# Side-chain replacements in a minibinder against a YlmC/YmxH family sporulation protein

Target, a YlmC/YmxH family sporulation protein from Bacillota, or possibly one domain of it: MTYTFQELRSKEVIHVGDGERLGFISNLELDAVTGRVISISVPGGYKAFGLLGKEPDRVIPWEKIKKIGDDLVIVENLHKS

Starting minibinder, 73 residues: MERLTVDLGKFRPAIEEARERGIRLRLGPEDSDDDEDADILEVTANNVLRLRPYGPDDEDVIRVSAAAVLRLN

A model of the two together, with the target as the first chain:
């Protein structure tokens, strides 16, 4: 199974524990020797319609990615660590 | 689940030039000026790269005529 980066970014990231919609992947990190994905990053939300600024990006280690589907990326265990 | 991996073979020499010069790679078709289809590969730490979309501030880049392909292995 292969993806372009554009295809991967089109998938919505969902937290399985509570069904929270985390948004879409903005970037990812790779091991420079192997090309293995270390993590994905999802932009943080805004508080008070943006008036209180933007929360930091959420960095999700590969180990917490449970499934990559056609429309969704399912992640787990974000609130327990 | 198997880990998602980018085949860096096509980009390896350009990655080393980018590290040396302190600039970024623009990945996309060589004869296309359409930045919507372009991505940036940048060195962020000794053994870490970041892959992100091309943006308006990405002016000084090494252009590589190949797209990043992510594979489950």
């Amino acid at each position: 199974m292969t993806y372009t980066f554009q295809e991967l970014r089109s998938k919505e990231v969902i937290h399985v524990g509570d069904g929270e919609r985390l948004g879409f992947i903005s970037n990812l990190e790779l091991d420079a020797v192997t090309g293995r994905v270390i993590s994905i990053s999802v932009p943080g939300g805004y508080k008070a319609f943006g008036l209180l600024g933007k929360e930091p990006d959420r960095v999700i280690p590969w180990e917490k990615i449970k499934k990559i589907g056609d429309d969704l990326v399912i992640v787990e265990n974000l609130h327990k660590s | 689940m198997e880990r998602l991996t980018v085949d860096l073979g096509k980009f390896r020499p350009a990655i080393e030039e980018a590290r040396e010069r302190g600039i970024r790679l623009r990945l996309g078709p060589e004869d296309s000026d359409d930045d919507e289809d372009a991505d940036i590969l940048e060195v962020t730490a000794n053994n870490v790269l970041r892959l992100r979309p091309y943006g308006p501030d990405d002016e000084d880049v090494i252009r590589v005529s190949a797209a990043a392909v992510l594979r489950l292995n």

The binder engages the site through three strands that form backbone hydrogen bonds with the target. Strand 1 pairs with target Gly35 and Val37, strand 4 with target Leu28 and Leu30, and strand 6 with target Met1 and Tyr3. Nonpolar binder side chains cover target Phe5, Leu30 and Trp62, while target Glu29 and Arg36 offer charged partners.

Every structure and every effect on binding here is a computational judgment about a predicted interface, not a measurement. Each variant is built from and compared with the reference, the best design so far.

## Thr5→Arg/Arg50→Phe/Arg71→Val

Thr5→Arg/Arg50→Phe/Arg71→Val is predicted to render the binder far less sticky toward the target. In the reference, binder Thr5 lies against target Gly35 and Arg36, Arg50 forms a salt bridge with target Glu29, and Arg71 touches target Thr2. The variant cannot be placed reliably, but losing the bridge and bringing a positive charge beside target Arg36 are plausible costs.

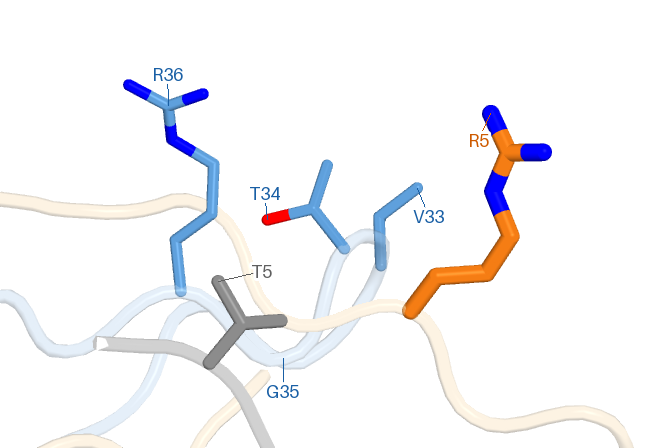
Thr5→Arg overlaid on the reference pose near target Gly35 and Arg36, with the old side chain gray, the new one orange and target residues blue. These views use one predicted model apiece and draw its polar contacts as dashes; only those that persist from model to model count as bonds in the text.

## Leu4→Ile/Arg12→Glu/Glu36→Arg/Arg50→Val

The Leu4→Ile/Arg12→Glu/Glu36→Arg/Arg50→Val variant is computed to bind far less strongly than the reference. Binder Leu4 originally sits among target Tyr3, Leu8, Val37, Trp62 and Ile68. In the variant the pose moves, and Ile4 pairs with target Leu30 instead of Val37. Binder position 12 leaves the backbone of target Ala32 and Val33 for Phe5, and position 50 loses its salt bridge. No single replacement can be blamed for the rearrangement.

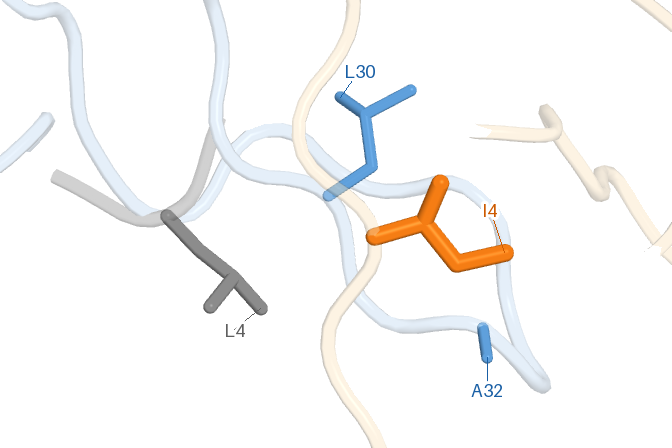
Leu4→Ile near target Leu30 and Ala32, with the old binder overlaid on the new pose.

## Leu8→Asn/Asp39→Glu/Leu70→Arg

Leu8→Asn/Asp39→Glu/Leu70→Arg is predicted to be highly detrimental to binding, and leaves the binder's placement uncertain. In the reference, binder Leu8 rests on target Ala32 and Gly35, while Asp39 and Leu70 both meet target Phe5. Exchanging the two leucines for polar or charged residues probably removes nonpolar packing, and Arg70 may pay for shedding water.

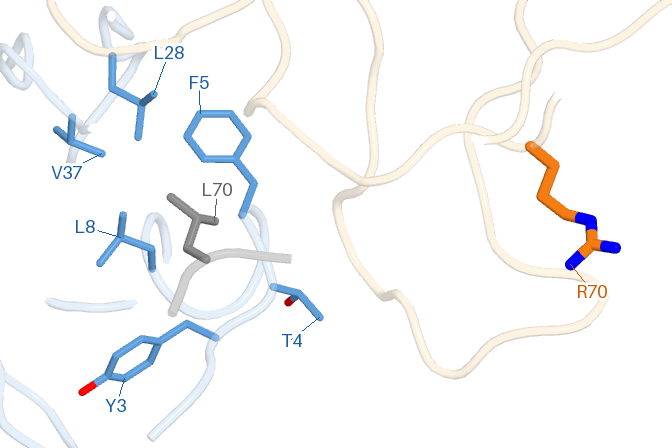
Leu70→Arg overlaid on the reference pose near target Tyr3, Phe5 and Leu28.

## Leu49→Arg/Leu51→Gln/Ala68→Asp

Adding Leu49→Arg/Leu51→Gln/Ala68→Asp is expected to make binding much weaker. Binder Leu49 normally covers target Leu30 and Ala32, and Leu51 covers target Phe5 and Leu28, whereas Ala68 only grazes the target. No dependable complex emerges, possibly because strand 4 now presents polar groups to a hydrophobic surface.

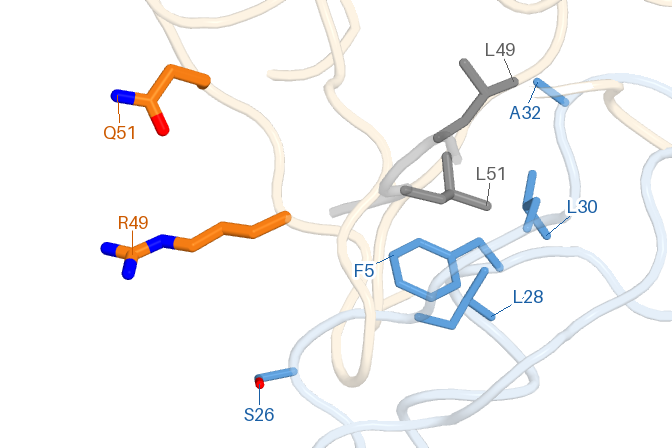
Leu49→Arg/Leu51→Gln overlaid on the reference pose near target Phe5, Leu28, Leu30 and Ala32.

## Arg12→Val/Thr44→Arg/Leu51→His/Arg52→Met

Arg12→Val/Thr44→Arg/Leu51→His/Arg52→Met leaves the binder with far lower predicted affinity and no well-defined pose. Binder Thr44 and Arg52 are marginal to the reference interface, so the other two replacements are likelier causes. Valine cannot reproduce the hydrogen bonds from binder Arg12 to the target backbone, and histidine is a more polar neighbor than leucine for target Phe5 and Leu28.

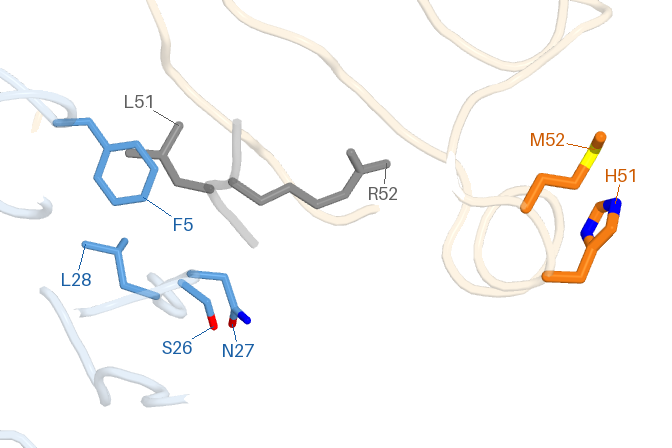
Leu51→His/Arg52→Met overlaid on the reference pose near target Phe5, Asn27 and Leu28.

## Arg3→Glu/Val6→Phe/Val48→Arg

The Arg3→Glu/Val6→Phe/Val48→Arg variant is predicted to bind more strongly than the reference. Binder Arg3 forms a salt bridge with target Glu63 but sits close to the like charge of target Arg36. Glu3 gives up that bridge and forms one with Arg36, plausibly turning repulsion into attraction. Binder Phe6 keeps the contact with target Leu30 and adds packing on Gly35, while Arg48 lies against target Glu29 and Ile38, as valine does. The individual contributions are not separated, and all three replacements enter the new reference.

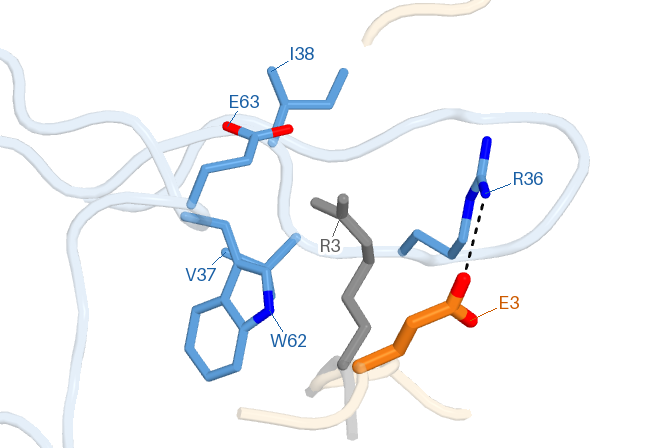
Arg3→Glu with target Arg36, Val37, Trp62 and Glu63.

## Met1→Pro/Lys10→Glu/Ala67→Ser

Met1→Pro/Lys10→Glu/Ala67→Ser is computed to be roughly neutral for binding. Binder Pro1 retains methionine's contact with target Trp62 but not Lys67, and positions 10 and 67 have no stable target contact before or after. A long side chain thus appears dispensable at position 1. The reference is unchanged.

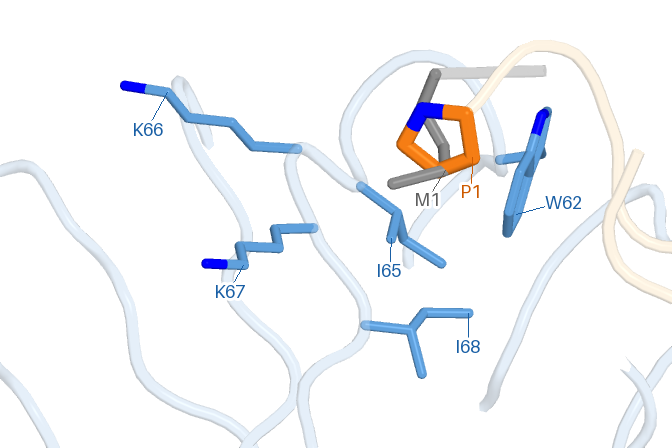
Met1→Pro with target Trp62, Lys67 and Ile68.

## Arg48→Met/Leu49→Glu/Leu70→Asn

Introducing Arg48→Met/Leu49→Glu/Leu70→Asn is expected to weaken binding greatly, and the complex is no longer reliably modelled. Met48 removes a positive charge beside target Glu29, and Glu49 puts a negative one where leucine covers target Leu30 and Ala32. Asn70 replaces a leucine that now reaches target Phe5, Leu8 and Leu28. Losing both leucines is a plausible explanation.

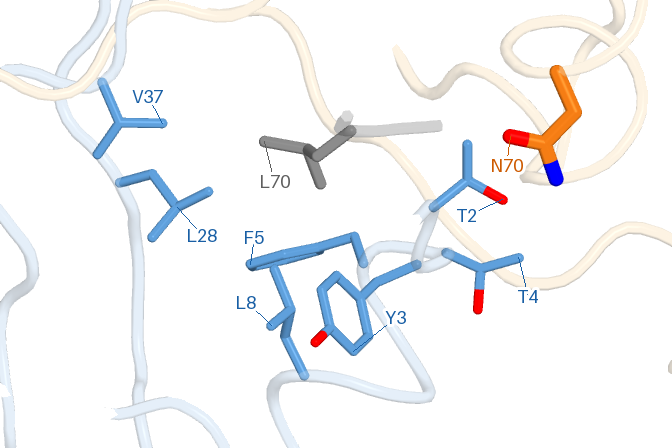
Leu70→Asn overlaid on the reference pose near target Phe5, Leu8 and Leu28.

## Asp39→Tyr/Arg48→Val/Gly55→Arg/Ala68→Val

As modelled, Asp39→Tyr/Arg48→Val/Gly55→Arg/Ala68→Val leaves the binder about as sticky as the reference. Binder Tyr39 keeps the contact with target Phe5 and Val68 adds one, Val48 still meets target Glu29 and Ile38, and Arg55 finds no lasting partner. Hydrogen bonds from binder Glu36 and Asp37 to target Gln6 disappear, so gains and losses may cancel. These replacements are not carried forward.

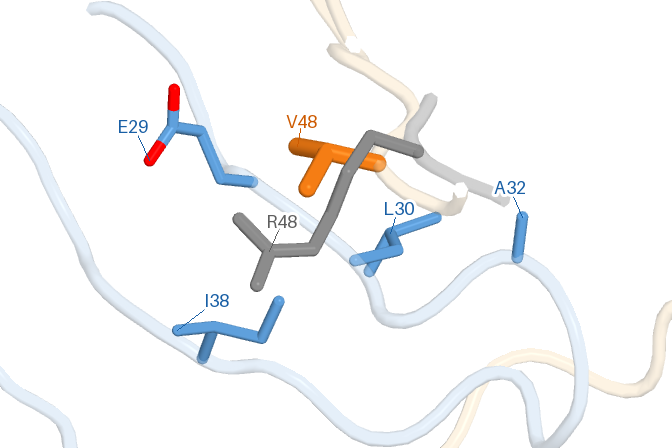
Arg48→Val with target Glu29, Leu30 and Ile38.

## Glu2→Leu/Arg12→Leu/Leu41→Phe

The Glu2→Leu/Arg12→Leu/Leu41→Phe variant is predicted to bind much less strongly than the reference. Packing nevertheless increases, with binder Leu2 on target Trp62 and Lys67, and Phe41 on target Leu30. The visible loss is the hydrogen bond from binder Arg12 to the backbone of target Val33. That bond may help hold the target loop, but the contacts do not clearly explain so large a decline.

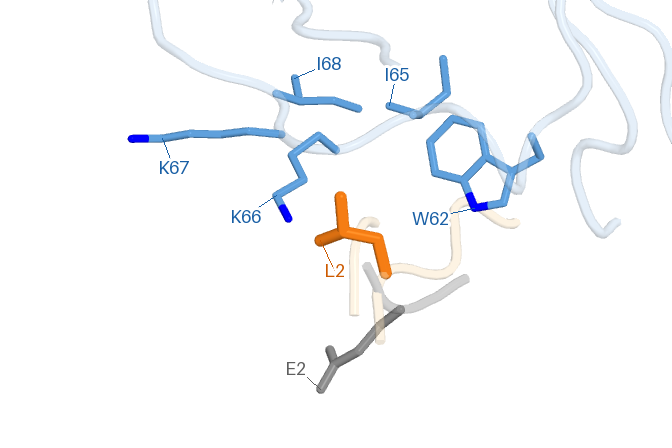
Glu2→Leu with target Trp62, Lys66 and Lys67.

## Glu3→Arg/Phe6→Val/Lys10→Ala/Arg48→Val

Relative to the reference, Glu3→Arg/Phe6→Val/Lys10→Ala/Arg48→Val is predicted to be detrimental to binding. It restores the starting sequence except for Ala10, which has no stable target contact. Binder Arg3 again faces the like charge of target Arg36, and Val6 loses the packing on target Gly35. Because Val48 also appears in a neutral variant, positions 3 and 6 are the likelier sources of the difference.

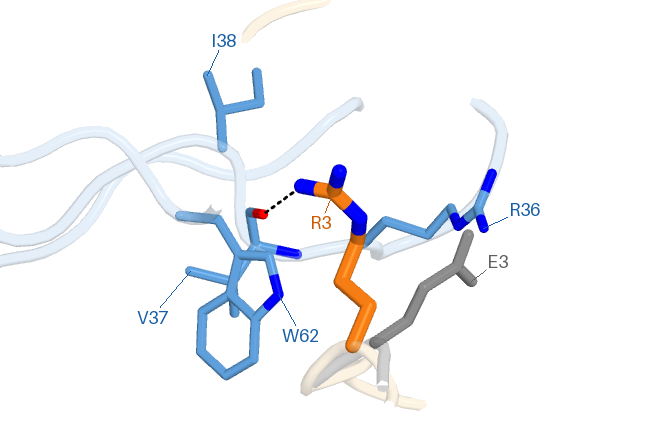
Glu3→Arg with target Arg36, Val37 and Trp62.

## Leu4→Arg/Phe6→His/Arg12→Asp/Asp39→Leu

Adding Leu4→Arg/Phe6→His/Arg12→Asp/Asp39→Leu is expected to make binding far weaker. Binder positions 4, 6 and 12 all disengage, losing their hydrogen bonds to target Val37, Gly35 and Val33, respectively, while Leu39 still meets target Phe5. Charged or polar side chains on strand 1 probably suit the nonpolar surface of target Leu30, Val37 and Trp62 poorly, undoing the backbone pairing as well as the packing.

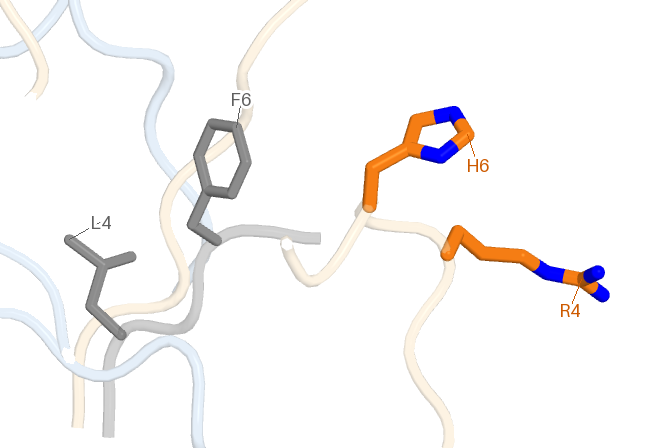
Leu4→Arg/Phe6→His with the old binder overlaid on the new pose and no target residue near enough to draw.

## Met1→Pro/Asp35→Pro/Ala45→Ser/Glu59→Lys

Met1→Pro/Asp35→Pro/Ala45→Ser/Glu59→Lys is predicted to render the binder stickier toward the target. Of the four new residues, only Pro1 has a stable partner, target Trp62, and that replacement also occurs in a neutral variant. Elsewhere, binder Leu72 gains packing against target Tyr3 and Ile68. Pro35 might stiffen its loop, but the contacts do not reveal which replacement helps. All four pass into the new reference.

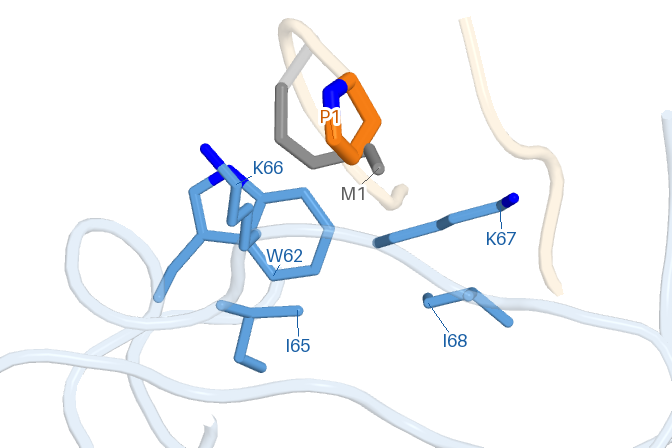
Met1→Pro with target Trp62, Ile65 and Ile68.

## Pro1→Trp/Leu4→Tyr/Leu49→His/Ala68→Tyr

The Pro1→Trp/Leu4→Tyr/Leu49→His/Ala68→Tyr variant is computed to bind far less strongly than the reference. Binder Trp1 loses touch with target Trp62. Tyr4 packs against target Tyr3, Trp62 and Ile68 but no longer pairs with Val37, and binder Tyr68 loses the backbone bond to target Phe5. Binder His49 preserves leucine's contacts. The bulky rings may hold the backbones too far apart to pair.

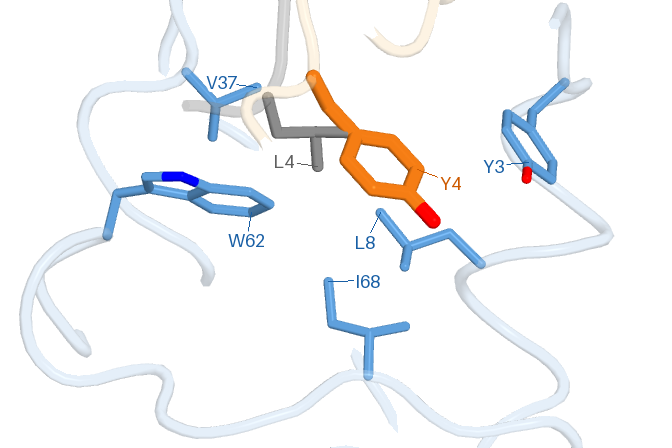
Leu4→Tyr with target Tyr3, Val37, Trp62 and Ile68.

## Leu49→Ser/Arg50→Leu/Leu51→Ser/Leu70→Trp

Leu49→Ser/Arg50→Leu/Leu51→Ser/Leu70→Trp is predicted to be severely detrimental to binding, with no trustworthy pose. The serines are probably too small and polar to cover target Phe5, Leu28 and Leu30, while tryptophan may crowd the space that binder Leu70 fills beside target Phe5. Binder Arg50, which rests on target Asn27, is also lost, so the cause cannot be isolated.

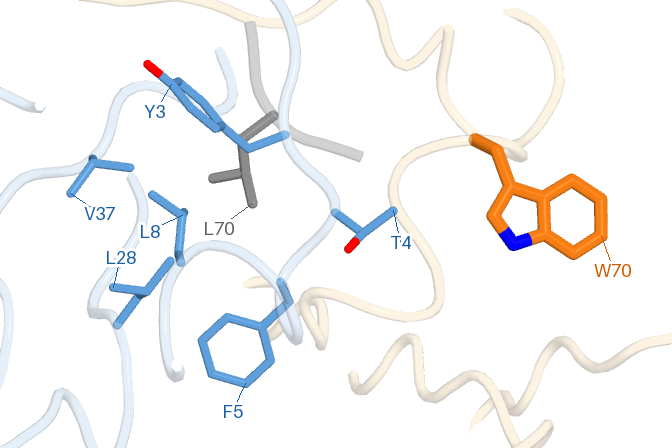
Leu70→Trp overlaid on the reference pose near target Tyr3, Phe5 and Leu28.

## Arg19→Val/Leu49→Phe/Leu72→Ile

Introducing Arg19→Val/Leu49→Phe/Leu72→Ile is expected to make binding weaker. Binder Val19 loses a glancing contact with target Ala32, Phe49 keeps leucine's partners, and Ile72 no longer reaches target Ile68. Although some contacts form elsewhere, binder Phe6 loses its packing on target Gly35, and Arg12 its bond to target Val33. Side-chain shape may therefore matter even when nonpolar character is preserved.

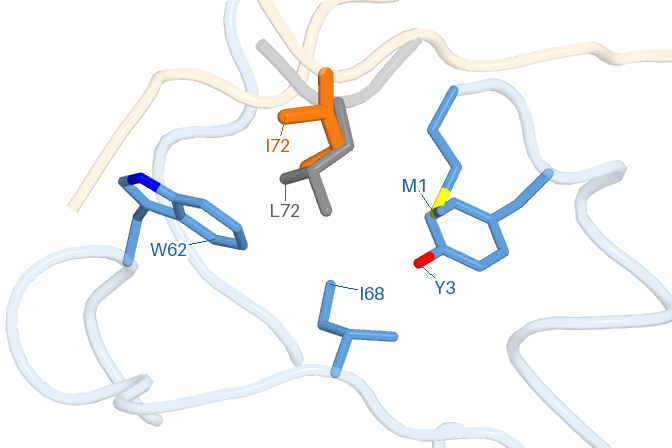
Leu72→Ile with target Met1, Tyr3, Trp62 and Ile68.

## The resulting design and the target's preferences

The best design combines Arg3→Glu/Val6→Phe/Val48→Arg with Met1→Pro/Asp35→Pro/Ala45→Ser/Glu59→Lys. Its interface is confidently modelled, and its predicted binding is far better than that of the starting design.

Final sequence: PEELTFDLGKFRPAIEEARERGIRLRLGPEDSDDPEDADILEVTSNNRLRLRPYGPDDKDVIRVSAAAVLRLN

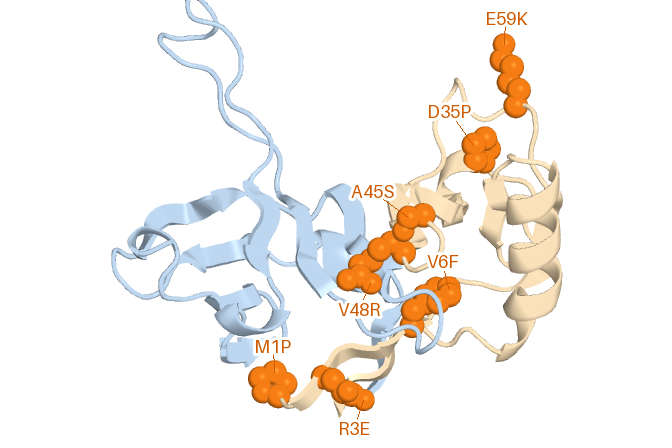
The whole final complex, with the target pale blue, the binder pale orange and side chains that differ from the start as orange spheres.

The predictions favor a binder that keeps strands 1, 4 and 6 paired with the target backbone and lines them with well-fitting nonpolar side chains. Binder Leu4 and Leu72 meet target Trp62, Phe6 and Leu49 cover target Leu30, and Leu51 and Leu70 cover target Phe5 and Leu28. Around this core, the favored designs have glutamate at binder position 3, opposite target Arg36, and arginine at position 12, bonded to the backbone of target Val33. Binder positions 1, 39 and 48 appear to accept some variation.

Because replacements always come in groups, these preferences are inferences. The predictions disfavor polar or charged residues in place of the core leucines, aromatic bulk at those positions, a positive charge facing target Arg36, and the removal of binder Arg12, even when packing increases elsewhere.